The target is a protein from Leptotrichiaceae that contains a cyanophage baseplate Pam3 plug gp18 domain, and the binder is a nanobody (VHH).

Target sequence: MRINLDKSLIPLKFTLRVLDENFQLHFKEHKMLINDDELNPIFKSRLYLDIYNEDNKLILKNEKLVYGVPVGLYLSRDKNNNTSTDFPNAYIFPFSNDGIEKEVNFDNLNNTVFIEFIERE

Starting nanobody: QVQLVESGGGLVQPGGSLRLSCVDSRSVFDFILMNWYRQAPGKERELVAALALGGFTSYADSVKGRFTISRDNAKNTVYLQMRDLKPEDTAVYYCNLLLARSLRRTPWGQGTQVTVSS

Computed backbone of the complex, before any changes:
């Protein structure tokens, strides 16, 4: 399943419903200057995610979106998926239609790279 | 359809070691996420270890430092190396993949029994 974002609205808030729970996903872009030409600056885009639970509690902060890597991988292990109400019971990760690794950035988002969502159970 | 077969379980004394294997009969793995789960009698299946693309790994706190997840691409095999086994590690162990091409999870196999008893 694919999260349908309007990337023109980043930083944006998106409500994701997982197994009768609502989560707020805050998608953010950070731009990094990669040259020293003040007249023609070149920026590299990186995408980040915050997740809030139904009680508006921050449960994942500033997670970098990495191709094929589910967000919060370490959190889901530390808290046992079945007993943690603070984290979505889903895999949320950037991926492509052809399955070939691509850079995850603003330009690629909704073009060649998409945010996928798969319920765990 | 992909069918995974778990093996390598057995009876072992506390402090012992086992290496579990997970094999796909199609002999080609292309996955996003590779997981080992375990289920003790009367308990829910719990996630033990994960291996994601790019080599990122994650472990349950109860097994961190004792268990190692890995893959052998030449053999299309996923391993769970278990060291310093404890009675609380007694369970049926299952592997499960999130496949890259289909974005689907593999069906649950029969698993492999690990019994740690003094």

The site on the target combines strand residues (Y91, F93, F95, E116, I118, E119) with loop residues (Y67, G68, V69, P70, L73, Y74, S76, E101, E121). Numbering runs sequentially along each chain and follows no antibody scheme.

None of these nanobodies has been made or assayed, so every structure and outcome is a computed prediction. Each mutant is built on and compared with the best design so far, called the working design.

## Mutant 1

Q: What does S58A, in CDR2, do to the starting nanobody?

A: Predicted affinity increases. The starting nanobody cannot be placed reliably on the target, whereas this mutant settles with A58 against target L73 and Y74. Removing the hydroxyl leaves a methyl group, which probably suits this hydrophobic patch better. S58A enters the working design.

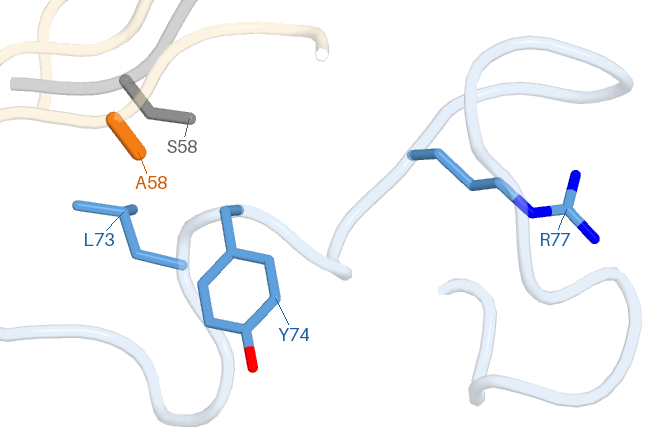
S58A beside target L73, Y74 and R77, with the old side chain gray, the new one orange and target residues blue. Only one of the repeated predictions is pictured each time, with dashes for its possible hydrogen bonds; a bond that most other predictions lack is treated as absent in the text.

## Mutant 2

Q: What happens when N35S, L53T and L98F change all three CDRs?

A: Predicted affinity decreases sharply, and no dependable binding mode remains. In the working design, N35 hydrogen-bonds to target Y91, L53 rests on target Y67, and L98 meets target F93 and I118. Serine may be too short for that bond, threonine may cover less of the ring, or phenylalanine may crowd its neighbors. The edits are discarded.

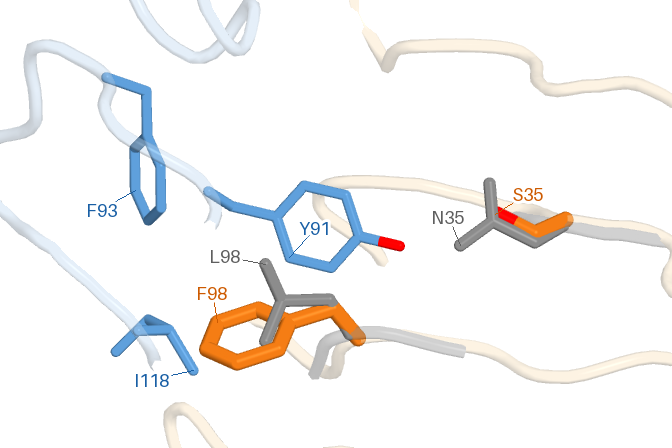
L98F and N35S, overlaid on the working design's pose, with target Y91, F93 and I118.

## Mutant 3

Q: Does adding a hydroxyl in CDR1 through F31Y matter?

A: Predicted affinity is about the same. Neither ring keeps a lasting contact with the target, so the hydroxyl presumably has little to act on. The working design retains F31.

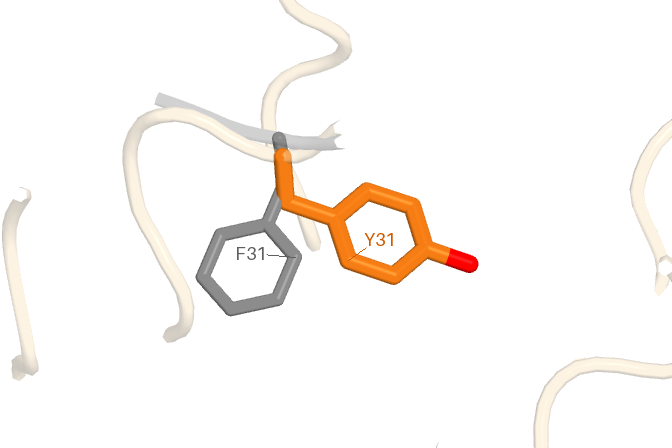
F31Y, with no target residue near enough to draw.

## Mutant 4

Q: How does the nanobody respond to I32L in CDR1 and A52L in CDR2?

A: There is a large decrease in predicted affinity. Before the edits, I32 lies against target G68, F93 and F95, and A52 touches target V69. Afterward, the nanobody's position is uncertain. Both sites stay hydrophobic, which suggests a problem of shape: leucine branches differently from isoleucine and needs much more room than alanine. Neither edit is kept.

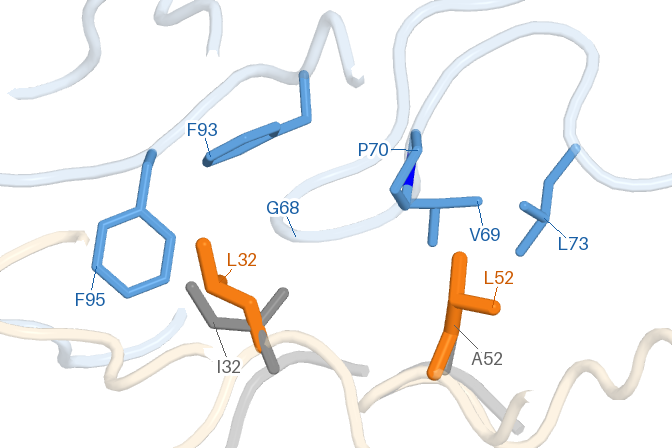
I32L and A52L with target G68, V69, P70, L73, F93 and F95.

## Mutant 5

Q: What comes of L53H, which puts a polar ring in CDR2?

A: Predicted affinity hardly moves. H53 preserves leucine's contact with target Y67, also touches target G68, and hydrogen-bonds to target E101. The cost of pulling polar groups away from water may offset the new bond. L53 stays in the working design.

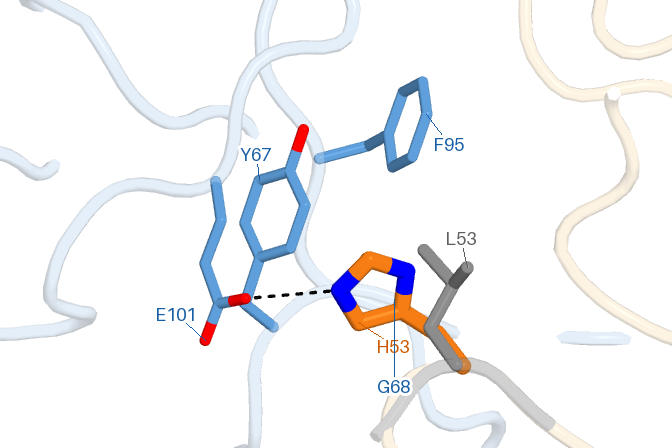
L53H with target Y67, G68, F95 and E101.

## Mutant 6

Q: What is the effect of I32V in CDR1 together with R105F in CDR3?

A: The pair increases predicted affinity. V32, though smaller, still meets target G68, F93 and F95. Where R105 lies against target E121, F105 turns to target Y91. Contact between aromatic rings is a plausible gain, but a better fit of valine could also contribute. Both edits are carried forward.

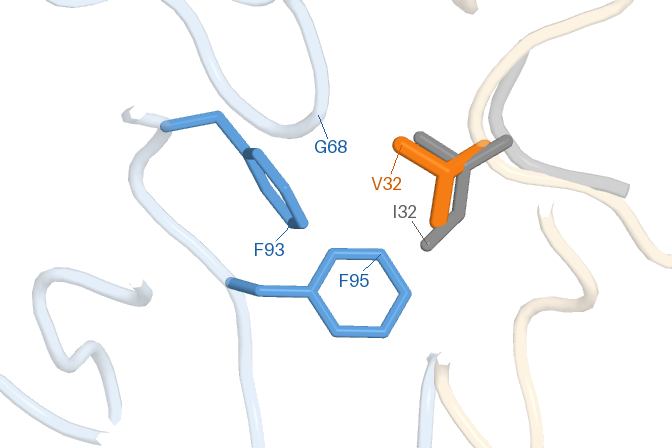
I32V with target G68, F93 and F95.

## Mutant 7

Q: R101S removes a positive charge from CDR3. What follows?

A: Predicted affinity holds level. Neither arginine nor serine engages the target consistently here, which may explain why so different a side chain matters so little. The working design is unchanged.

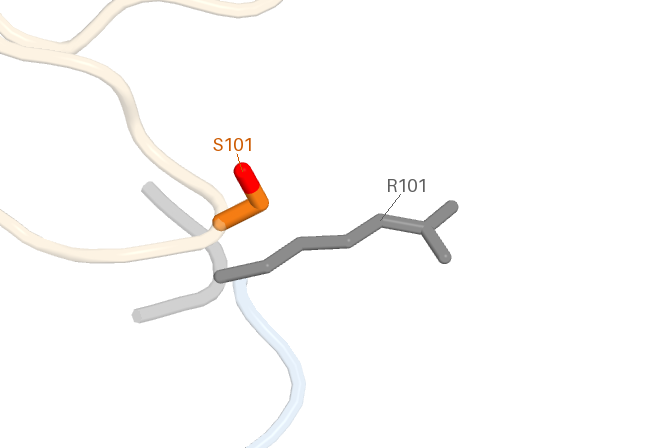
R101S, with no target residue within drawing range.

## Mutant 8

Q: What do V28T in CDR1 and F56Y in CDR2 do together?

A: They leave predicted affinity essentially unchanged. Nanobody position 28 has no persistent target contact in either form, and Y56 rests on target V66 and V69 as F56 does. The added hydroxyls appear tolerated without being useful, and neither edit is adopted.

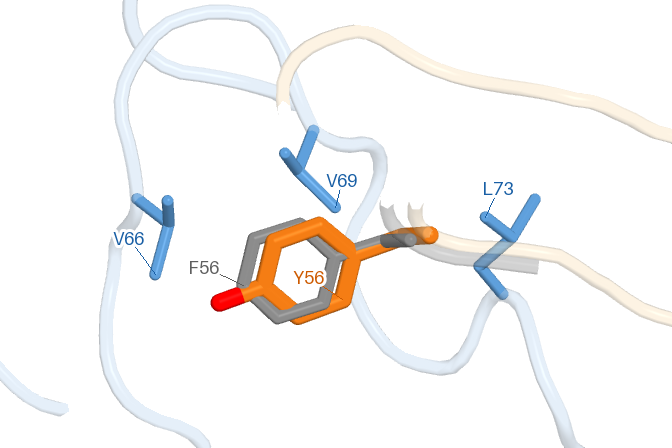
F56Y with target V66, V69 and L73.

## Mutant 9

Q: How does Y59V in CDR2 fare alongside A100P and F105R in CDR3?

A: Predicted affinity decreases steeply, and the mutant has no well-defined placement. In the working design, A100 touches target F95 and F105 touches target Y91, while Y59 has no regular partner on the target. Proline could distort CDR3, and arginine gives up the aromatic pairing. Earlier designs dock with R105, however, so that reversal alone seems an incomplete explanation. All three are dropped.

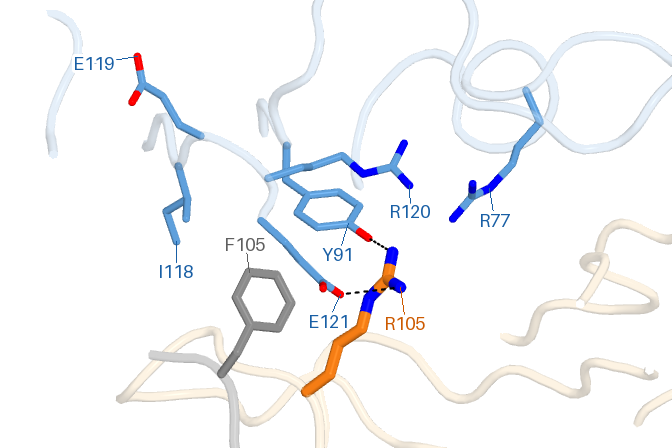
F105R with target R77, Y91, I118, E119, R120 and E121.

## Mutant 10

Q: What about F56R in CDR2 with L98F and F105L in CDR3?

A: Predicted affinity decreases greatly, with no convincing complex. Beforehand, F56 covers target V66 and V69, L98 meets target F93, and F105 meets target Y91. A charge beside the valines is probably unfavorable. L98F also appears in mutant 2, which makes it a suspect, though neither mutant isolates it. The working design stands.

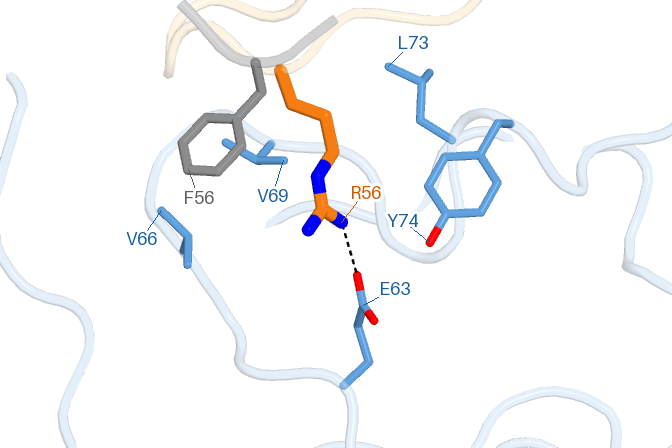
F56R with target E63, V66, V69, L73 and Y74.

## Mutant 11

Q: Where do L53I and A58S in CDR2, plus F105D in CDR3, lead?

A: They bring a large decrease in predicted affinity and leave the binding mode unresolved. The working design sets L53 against target Y67 and G68, A58 against target L73 and Y74, and F105 against target Y91. A58S undoes the gain of mutant 1, so it probably contributes. Aspartate also replaces a ring with a short charged group, and isoleucine changes the shape offered to the target loop. None is retained.

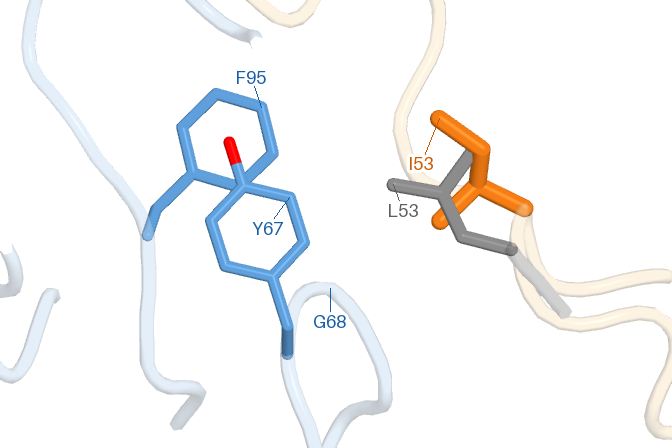
L53I with target Y67, G68 and F95.

## Mutant 12

Q: L33F in CDR1 and A52W in CDR2 both introduce aromatic rings. What results?

A: Predicted affinity decreases markedly, and the nanobody no longer docks reliably. L33 normally fits against target P70 and Y91, and A52 against target V69. The rings may overfill these spaces. As in mutant 4, enlarging A52 accompanies a loss, although a second edit again clouds the cause. Both are set aside.

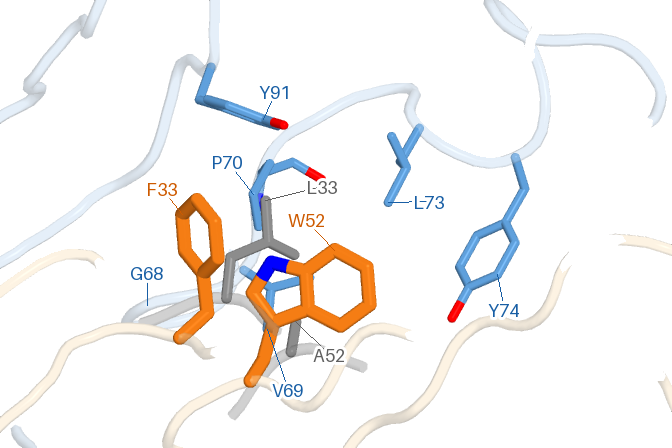
A52W and L33F with target G68, V69, P70, L73, Y74 and Y91.

## Mutant 13

Q: How do L53Y in CDR2 and L103E in CDR3 affect the design?

A: A steep decrease in predicted affinity follows, with no trustworthy pose to inspect. In the working design, L103 lies across target F93, F95, E116 and I118. Glutamate would put a negative charge beside hydrophobic side chains and another acid, a likely penalty. Tyrosine may also be too bulky where L53 meets target Y67 and G68. The edits are rejected.

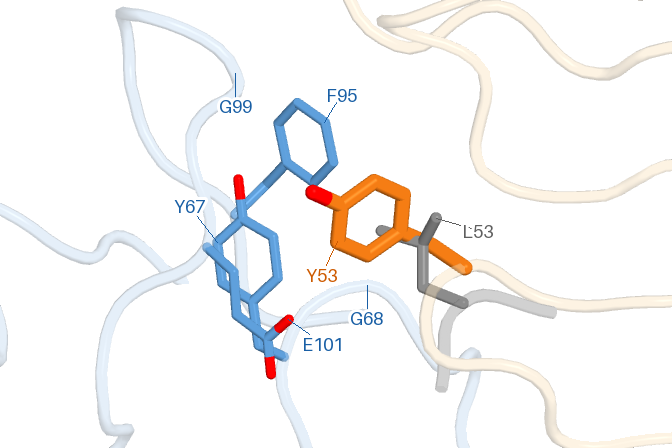
L53Y with target Y67, G68, F95, G99 and E101.

## Mutant 14

Q: What happens with F56G in CDR2 and L103I in CDR3?

A: Predicted affinity decreases by a wide margin, and the complex becomes uncertain. Glycine removes the side chain that covers target V66 and V69 and may loosen CDR2. Isoleucine branches closer to the backbone than L103 and may fit less well over target F93, F95, E116 and I118. Either could be responsible, and neither goes forward.

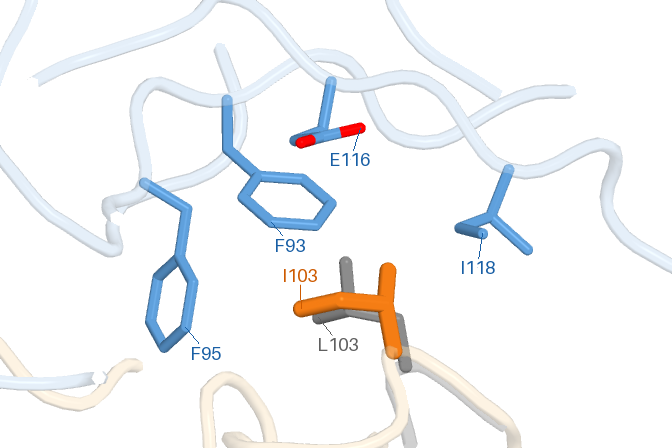
L103I with target F93, F95, E116 and I118.

## Mutant 15

Q: What does L53H do when paired with F56V, also in CDR2?

A: Predicted affinity increases. H53 keeps leucine's contacts with target Y67 and G68 and adds a hydrogen bond to target E101. V56 holds on to target V69 but gives up target V66. Elsewhere, nanobody N35 gains a hydrogen bond to target Y91 and F105 reaches target I118, while V32 loses touch with target G68.

L53H alone is neutral in an earlier background, so the smaller valine, or the combination, may let the interface settle differently. Both edits join the working design.

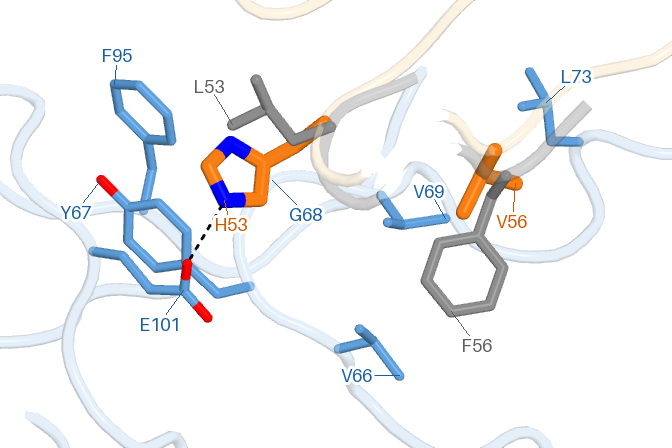
L53H and F56V with target V66, Y67, G68, V69, L73, F95 and E101.

## Mutant 16

Q: What comes of combining F31Y in CDR1 with R101S and T106V in CDR3?

A: The result is an increase in predicted affinity. None of these positions holds a stable target contact before or after, so the contacts do not explain it. F31Y and R101S are each neutral in earlier backgrounds, but T106V is never tried alone and cannot take sole credit. All three are kept.

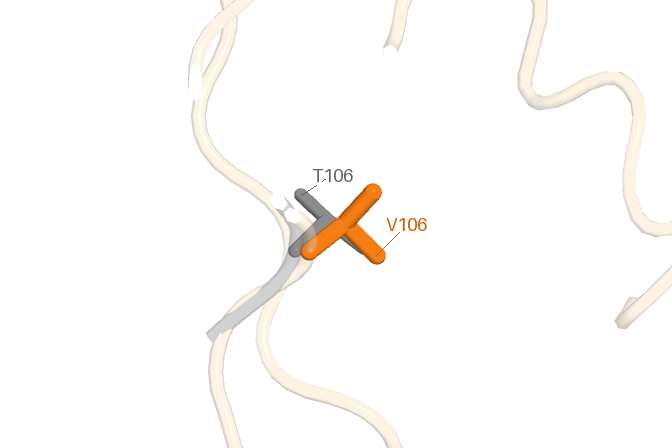
T106V, with no target residue close enough to show.

## What the target favors

Mutant 16 is the best design overall, carrying F31Y, I32V, L53H, F56V, S58A, R101S, R105F and T106V. Its predicted affinity is far above that of the starting nanobody, and its interface is modelled with moderate confidence.

Final nanobody: QVQLVESGGGLVQPGGSLRLSCVDSRSVFDYVLMNWYRQAPGKERELVAALAHGGVTAYADSVKGRFTISRDNAKNTVYLQMRDLKPEDTAVYYCNLLLASSLRFVPWGQGTQVTVSS

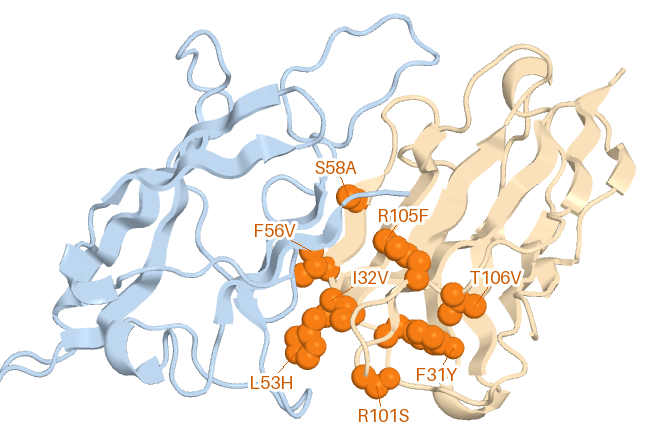
The final complex, with the target pale blue, the nanobody pale orange and side chains that differ from the start as orange spheres.

The predictions favor a closely fitted hydrophobic surface over the target's aromatic strands. Nanobody V32, L98, A100 and L103 together cover target F93 and F95, while nanobody L33 and the aromatic F105 meet target Y91. Against target loop residues V69 and L73, they favor compact nonpolar side chains: nanobody A50, A52, V56 and A58. Alanine at 58 has the clearest support, because its benefit appears as a single edit.

Polar groups fit where they have partners. Nanobody N35 and framework Y37 hydrogen-bond to target Y91, and nanobody H53 bonds to target E101 and, backbone to backbone, to target G68.

The warnings are less certain, since they come from combined edits. The predictions argue against enlarging nanobody positions 33, 52 and 98, introducing charge at 56, 103 or 105, and placing glycine at 56 or proline at 100. Even swaps between leucine and isoleucine appear in mutants with large predicted losses, so a hydrophobic replacement probably needs a matching shape as well.